The starting design is a 120-residue nanobody with no settled position on its target, a bacterial DUF5615 domain-containing protein. All structures and effects on binding described here come from a structure prediction model and are plausible estimates, not measurements.

Target sequence: MIILDENLHDVEVSAPIARWYPGQVVSVTDLRPKSKIKDEAIPTLLRRVKEPTFVTTNVGDFWNKLQASPAYCIIAIEIPNELISEIPRLLRDILQLETFKTKAARMGKVIHWTPTRIEYYEANRRIVAVPRE

Starting binder sequence: QVQLQESGGGLVQPGGSLRLSCAASGFDFSEYEMYWVRQAPEKGLEWVSTIGGNGPLAYYKDSVKGRFTVSRDNAKNTLYLQMNSLKPEDAAQYYCATLIKNIGKNSFYRGQGTQVTVSS

Residues are numbered sequentially along each chain, not by an antibody scheme. Each variant is made from and compared with the parent, the best design so far.

The first variant swaps tyrosine 59 to histidine in the binder's CDR2 loop, and leucine 99 to lysine, lysine 101 to arginine and phenylalanine 108 to proline in CDR3. It is predicted to weaken binding. CDR3 gives up two large hydrophobic side chains, but neither design docks reliably enough to tie the loss to a contact.

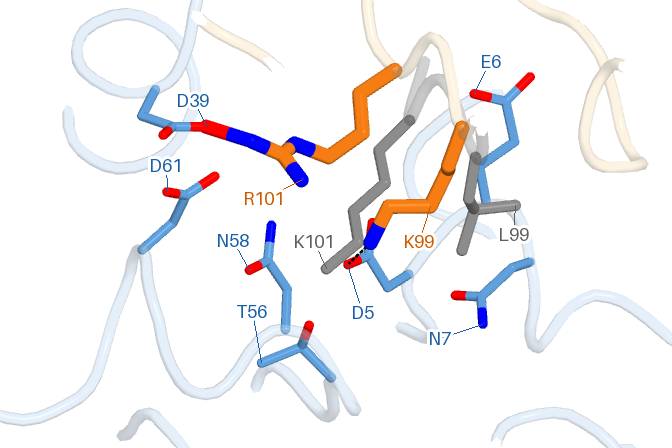
Lysine 101 to arginine and leucine 99 to lysine near target Asp5, Glu6 and Asp61, with the parent overlaid on the variant's pose, old side chains gray, new ones orange and target residues blue. Each close-up shows one of several predicted models, with close polar atoms joined by dashes; the description keeps to bonds found in a majority of the models.

Swapping glutamate 33 to aspartate in CDR1, glycine 52 to serine and proline 56 to arginine in CDR2, and leucine 99 to asparagine leaves predicted binding about the same. The binder's placement remains uncertain, and the swaps are not kept.

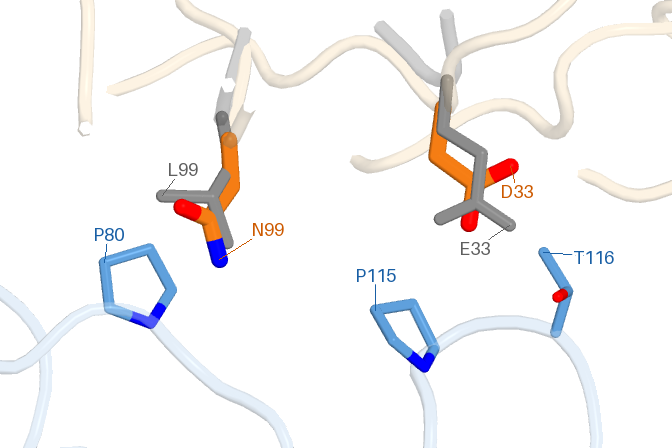
Glutamate 33 to aspartate and leucine 99 to asparagine, with target Pro80, Pro115 and Thr116.

Threonine 50 to leucine in CDR2, paired with leucine 99 to methionine, is predicted to diminish binding. Both new side chains are hydrophobic, but no dependable interface emerges to explain the result.

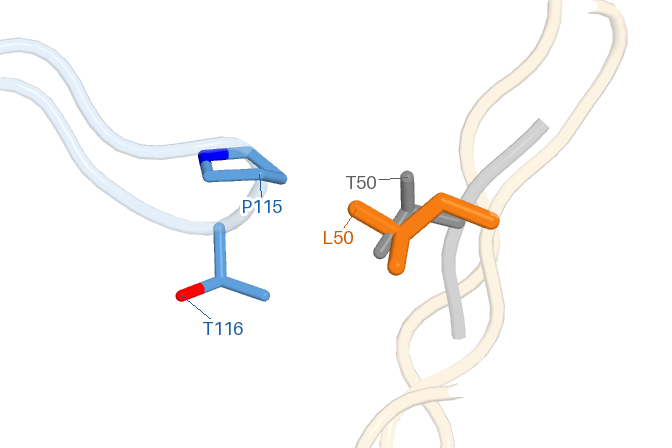
Threonine 50 to leucine, with target Pro115 and Thr116.

On its own, threonine 50 to phenylalanine is predicted to weaken binding. An aromatic ring replaces a small polar side chain, and the binder still has no clear site.

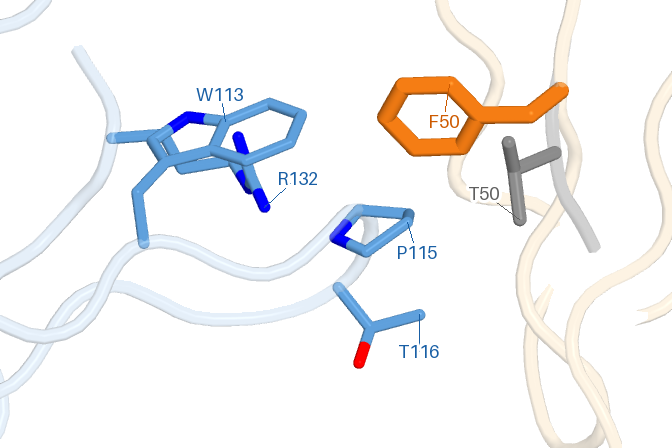
Threonine 50 to phenylalanine, with target Trp113, Pro115, Thr116 and Arg132.

With glutamate 33 to asparagine and lysine 101 to arginine, binding is predicted to diminish. CDR1 loses a negative charge while position 101 stays long and positive, though the docking is too uncertain to implicate either.

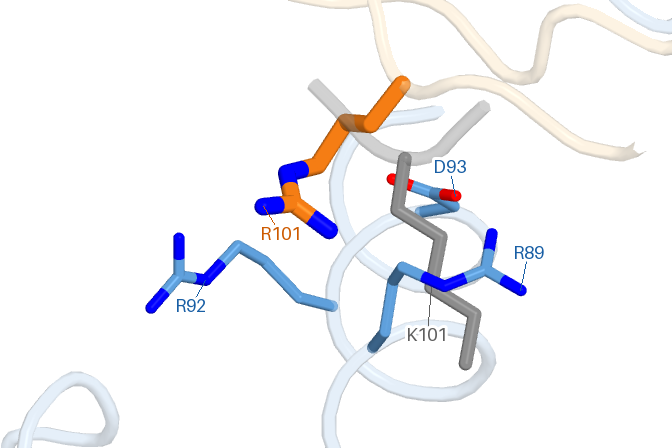
Lysine 101 to arginine near target Arg89, Arg92 and Asp93, with the parent overlaid on the variant's pose.

A variant combining tyrosine 35 to phenylalanine in CDR1, threonine 50 to phenylalanine, lysine 101 to threonine and phenylalanine 108 to tyrosine is predicted to weaken binding. Its contacts are unresolved, but it includes Phe50, which is unfavorable alone.

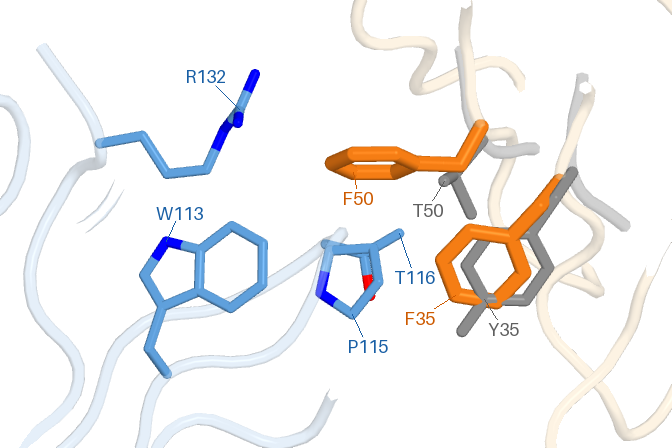
Threonine 50 and tyrosine 35 each to phenylalanine, with target Trp113, Pro115, Thr116 and Arg132.

Threonine 50 to methionine is predicted to diminish binding, again without a defined interface. Since variants with leucine and phenylalanine also fall behind, this position may have little room for bulk.

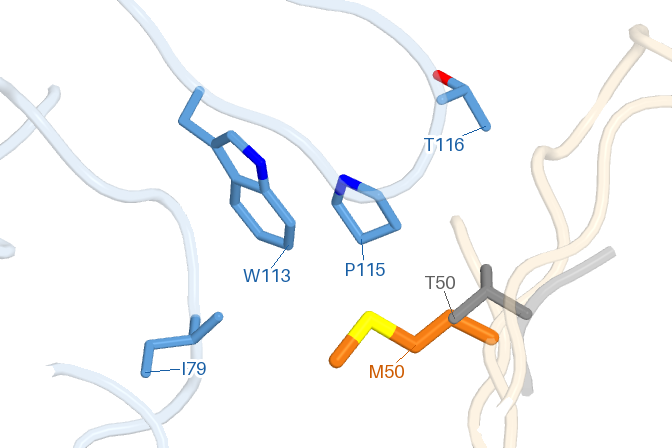
Threonine 50 to methionine, with target Ile79, Trp113, Pro115 and Thr116.

Changing lysine 101 to glycine is predicted to weaken binding. Removing the charged side chain, which also loosens the backbone, is not enough to seat CDR3.

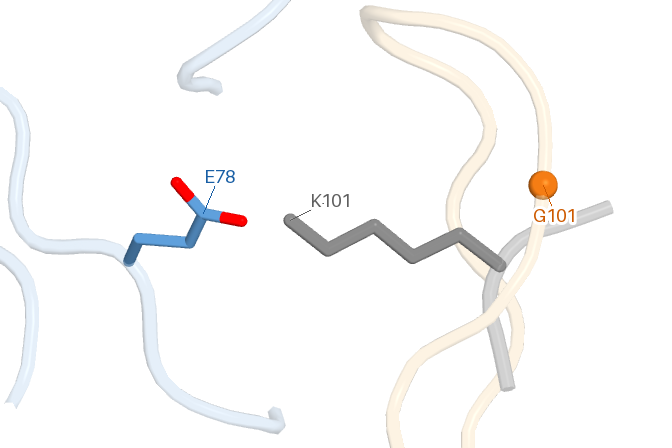
Lysine 101 to glycine, with target Glu78.

For glutamate 33 to phenylalanine, the prediction is weaker binding. No trustworthy contacts show why a ring serves less well than the acid, and the starting design remains the parent.

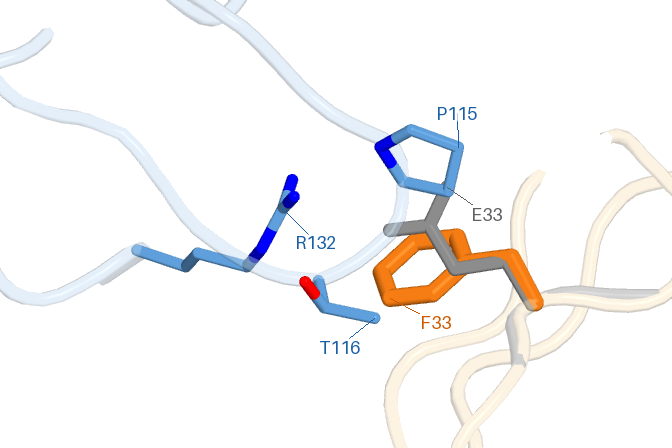
Glutamate 33 to phenylalanine near target Pro115, Thr116 and Arg132, with the parent overlaid on the variant's pose.

Leucine 57 to valine in CDR2, together with lysine 101 to valine, is predicted to boost binding greatly. The nanobody now takes a defined position, with its Val101 resting against target Val59 and Glu78 and its Val57 just grazing target Thr116. A short, branched hydrophobic side chain suits both the target's valine and the carbon stem of its glutamate, offering a compact surface that lysine, arginine and glycine lack. The similarly shaped threonine is more polar and appears only alongside the unfavorable Phe50. The contacts thus suggest a role for Val101, but neither swap is tested alone. Both pass into the new parent.

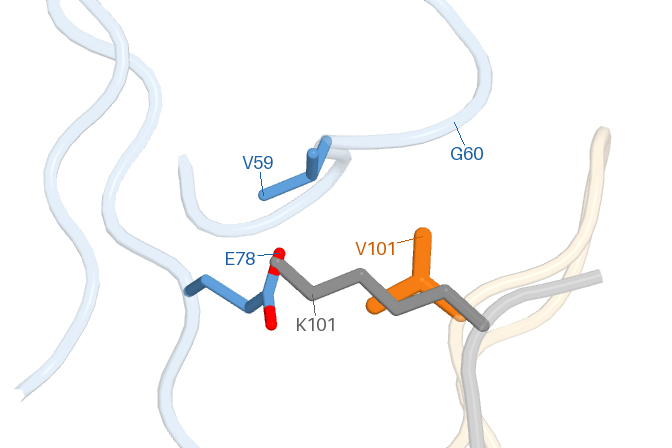
Lysine 101 to valine near target Val59, Gly60 and Glu78, with the earlier design overlaid on the variant's pose.

Swapping glutamate 33 to aspartate, leucine 99 to asparagine, glycine 104 to serine and phenylalanine 108 to leucine is predicted to weaken binding sharply. In the parent's CDR3, Leu99 lies against target Glu78, Ile79 and Pro80, Phe108 covers target Pro80 and Glu82, and the Gly104 backbone hydrogen-bonds to target Asp61. The parent's Glu33 touches target Pro115 and hydrogen-bonds to Thr116. The variant no longer docks reliably and is dropped. Less hydrophobic cover around target Pro80 is a plausible cause, although the swaps cannot be separated.

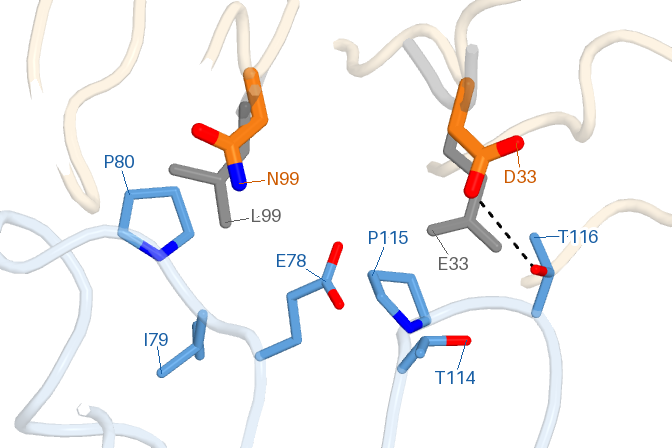
Glutamate 33 to aspartate and leucine 99 to asparagine, with target Glu78, Ile79, Pro80, Pro115 and Thr116.

The next variant takes aspartate 28 to threonine, glutamate 31 to serine and glutamate 33 to aspartate in CDR1, plus tyrosine 59 to arginine, and is predicted to strengthen binding. Binder positions 28 and 31 make no consistent contact before or after. The shorter Asp33 gives up packing against target Pro115 and Thr116, but keeps the hydrogen bond to Thr116 and stays near the like-charged target Glu78.

Binder Tyr59 lies against target Pro115, Thr116 and Arg132, hydrogen-bonding to the last. Arg59 still touches Pro115 and Arg132 but bonds to the Pro115 backbone instead, bringing its charge close to target Arg89 and Arg132. These mixed changes do not clearly explain the gain, though a less negative binder may suit a site bearing several acids. All four swaps are carried forward.

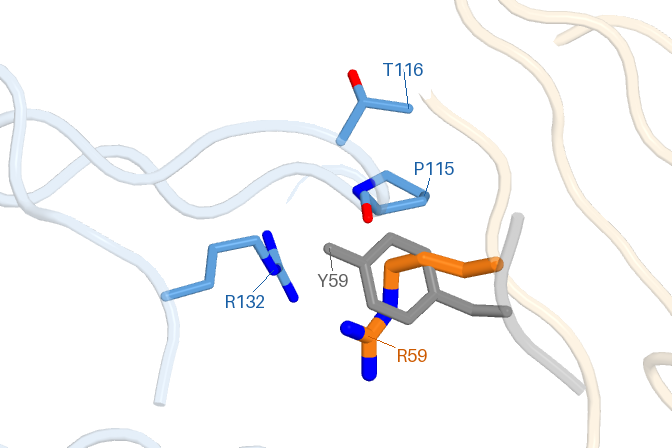
Tyrosine 59 to arginine, with target Pro115, Thr116 and Arg132.

Aspartate 33 to asparagine with threonine 50 to asparagine is predicted to diminish binding severely. The parent's Asp33 hydrogen-bonds to target Thr116 and its Thr50 sits against target Pro115, whereas the variant has no settled position. A neutral amide may accept that bond less well than a carboxylate, and asparagine lacks threonine's methyl group for meeting a proline ring. Either swap could be responsible, and neither is kept.

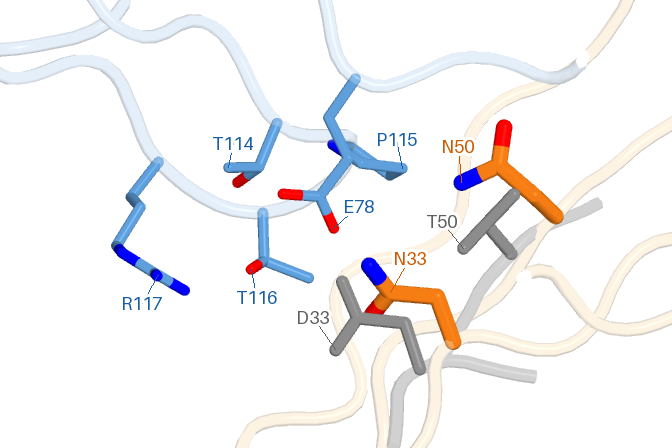
Aspartate 33 and threonine 50 each to asparagine, with target Glu78, Pro115 and Thr116.

The single swap of glycine 52 to serine is predicted to boost binding. Where glycine only brushes target Thr116, serine fits against it, and binder Asp33 is no longer close to target Glu78. The small side chain probably fills a gap and may ease that charge repulsion. The same swap is part of the earlier neutral variant, so its benefit may need an already seated binder or may be masked there by the other swaps. Ser52 joins the parent.

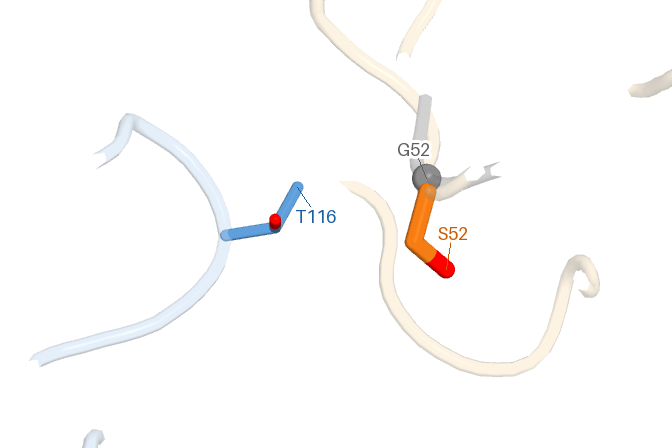
Glycine 52 to serine, with target Thr116.

Arginine 59 to glutamate is predicted to weaken binding greatly. Binder Arg59 lies against target Arg132 despite their shared charge, so an acid might seem the better partner, yet the variant loses its defined placement. Local charge pairing does not explain this. Both tyrosine and arginine offer a flat group to lay against Arg132, and that shape, or the binder's overall charge, may matter more. The parent keeps Arg59.

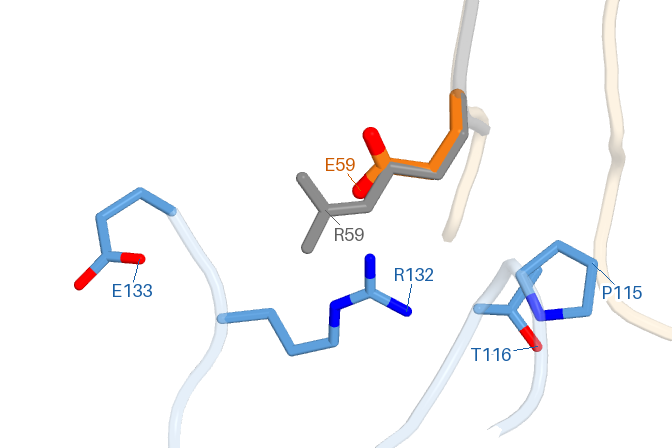
Arginine 59 to glutamate near target Pro115, Thr116, Arg132 and Glu133, with the variant overlaid on the parent's pose.

With threonine 50 to proline and valine 57 to tyrosine, binding is predicted to diminish steeply. Binder position 50 still meets target Pro115, while Tyr57 retains the contact with target Thr116 and adds packing and a hydrogen bond to target Arg132. The contacts therefore do not account for the loss. Proline may strain the backbone at the base of CDR2, or tyrosine may crowd the loop, and both swaps are discarded.

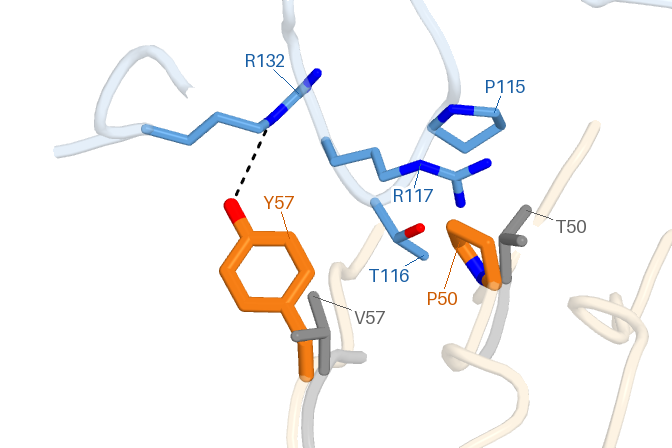
Valine 57 to tyrosine and threonine 50 to proline, with target Pro115, Thr116, Arg117 and Arg132.

The best design overall carries aspartate 28 to threonine, glutamate 31 to serine, glutamate 33 to aspartate, glycine 52 to serine, leucine 57 to valine, tyrosine 59 to arginine and lysine 101 to valine. It is predicted to bind far more strongly than the start, with moderate confidence in the modelled interface.

Final binder sequence: QVQLQESGGGLVQPGGSLRLSCAASGFTFSSYDMYWVRQAPEKGLEWVSTISGNGPVARYKDSVKGRFTVSRDNAKNTLYLQMNSLKPEDAAQYYCATLIVNIGKNSFYRGQGTQVTVSS

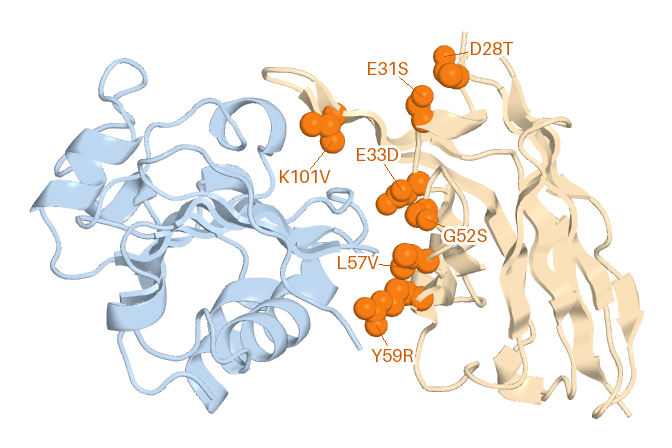
The whole final complex, with the target pale blue, the binder pale orange and side chains that differ from the start as orange spheres.

The predictions favor a binder that covers two patches of this target. On the first, CDR3 supplies hydrophobic side chains: a compact Val101 against target Val59 and Glu78, and Leu99 and Phe108 around target Pro80. In support, binder Ile103 meets target Lys65, binder Gly104 and Asn106 hydrogen-bond to target Asp61 and the Thr57 backbone respectively, and framework Leu45 and Trp47 rest on target Leu83.

On the second patch, target Thr116 is best matched by short binder side chains, namely the hydrogen-bonding Asp33 with Ser52 and Val57. Binder Thr50 and Tyr35 meet target Pro115, and binder Arg59 lies along target Arg132. The predictions argue against bulk at binder position 50, glycine at 101 and glutamate at 59. Less directly, since the evidence comes from combined swaps, they also disfavor asparagine or proline at 50 and giving up Leu99 and Phe108. An extra hydrogen bond or an apparently complementary charge is not in itself enough to strengthen predicted binding here.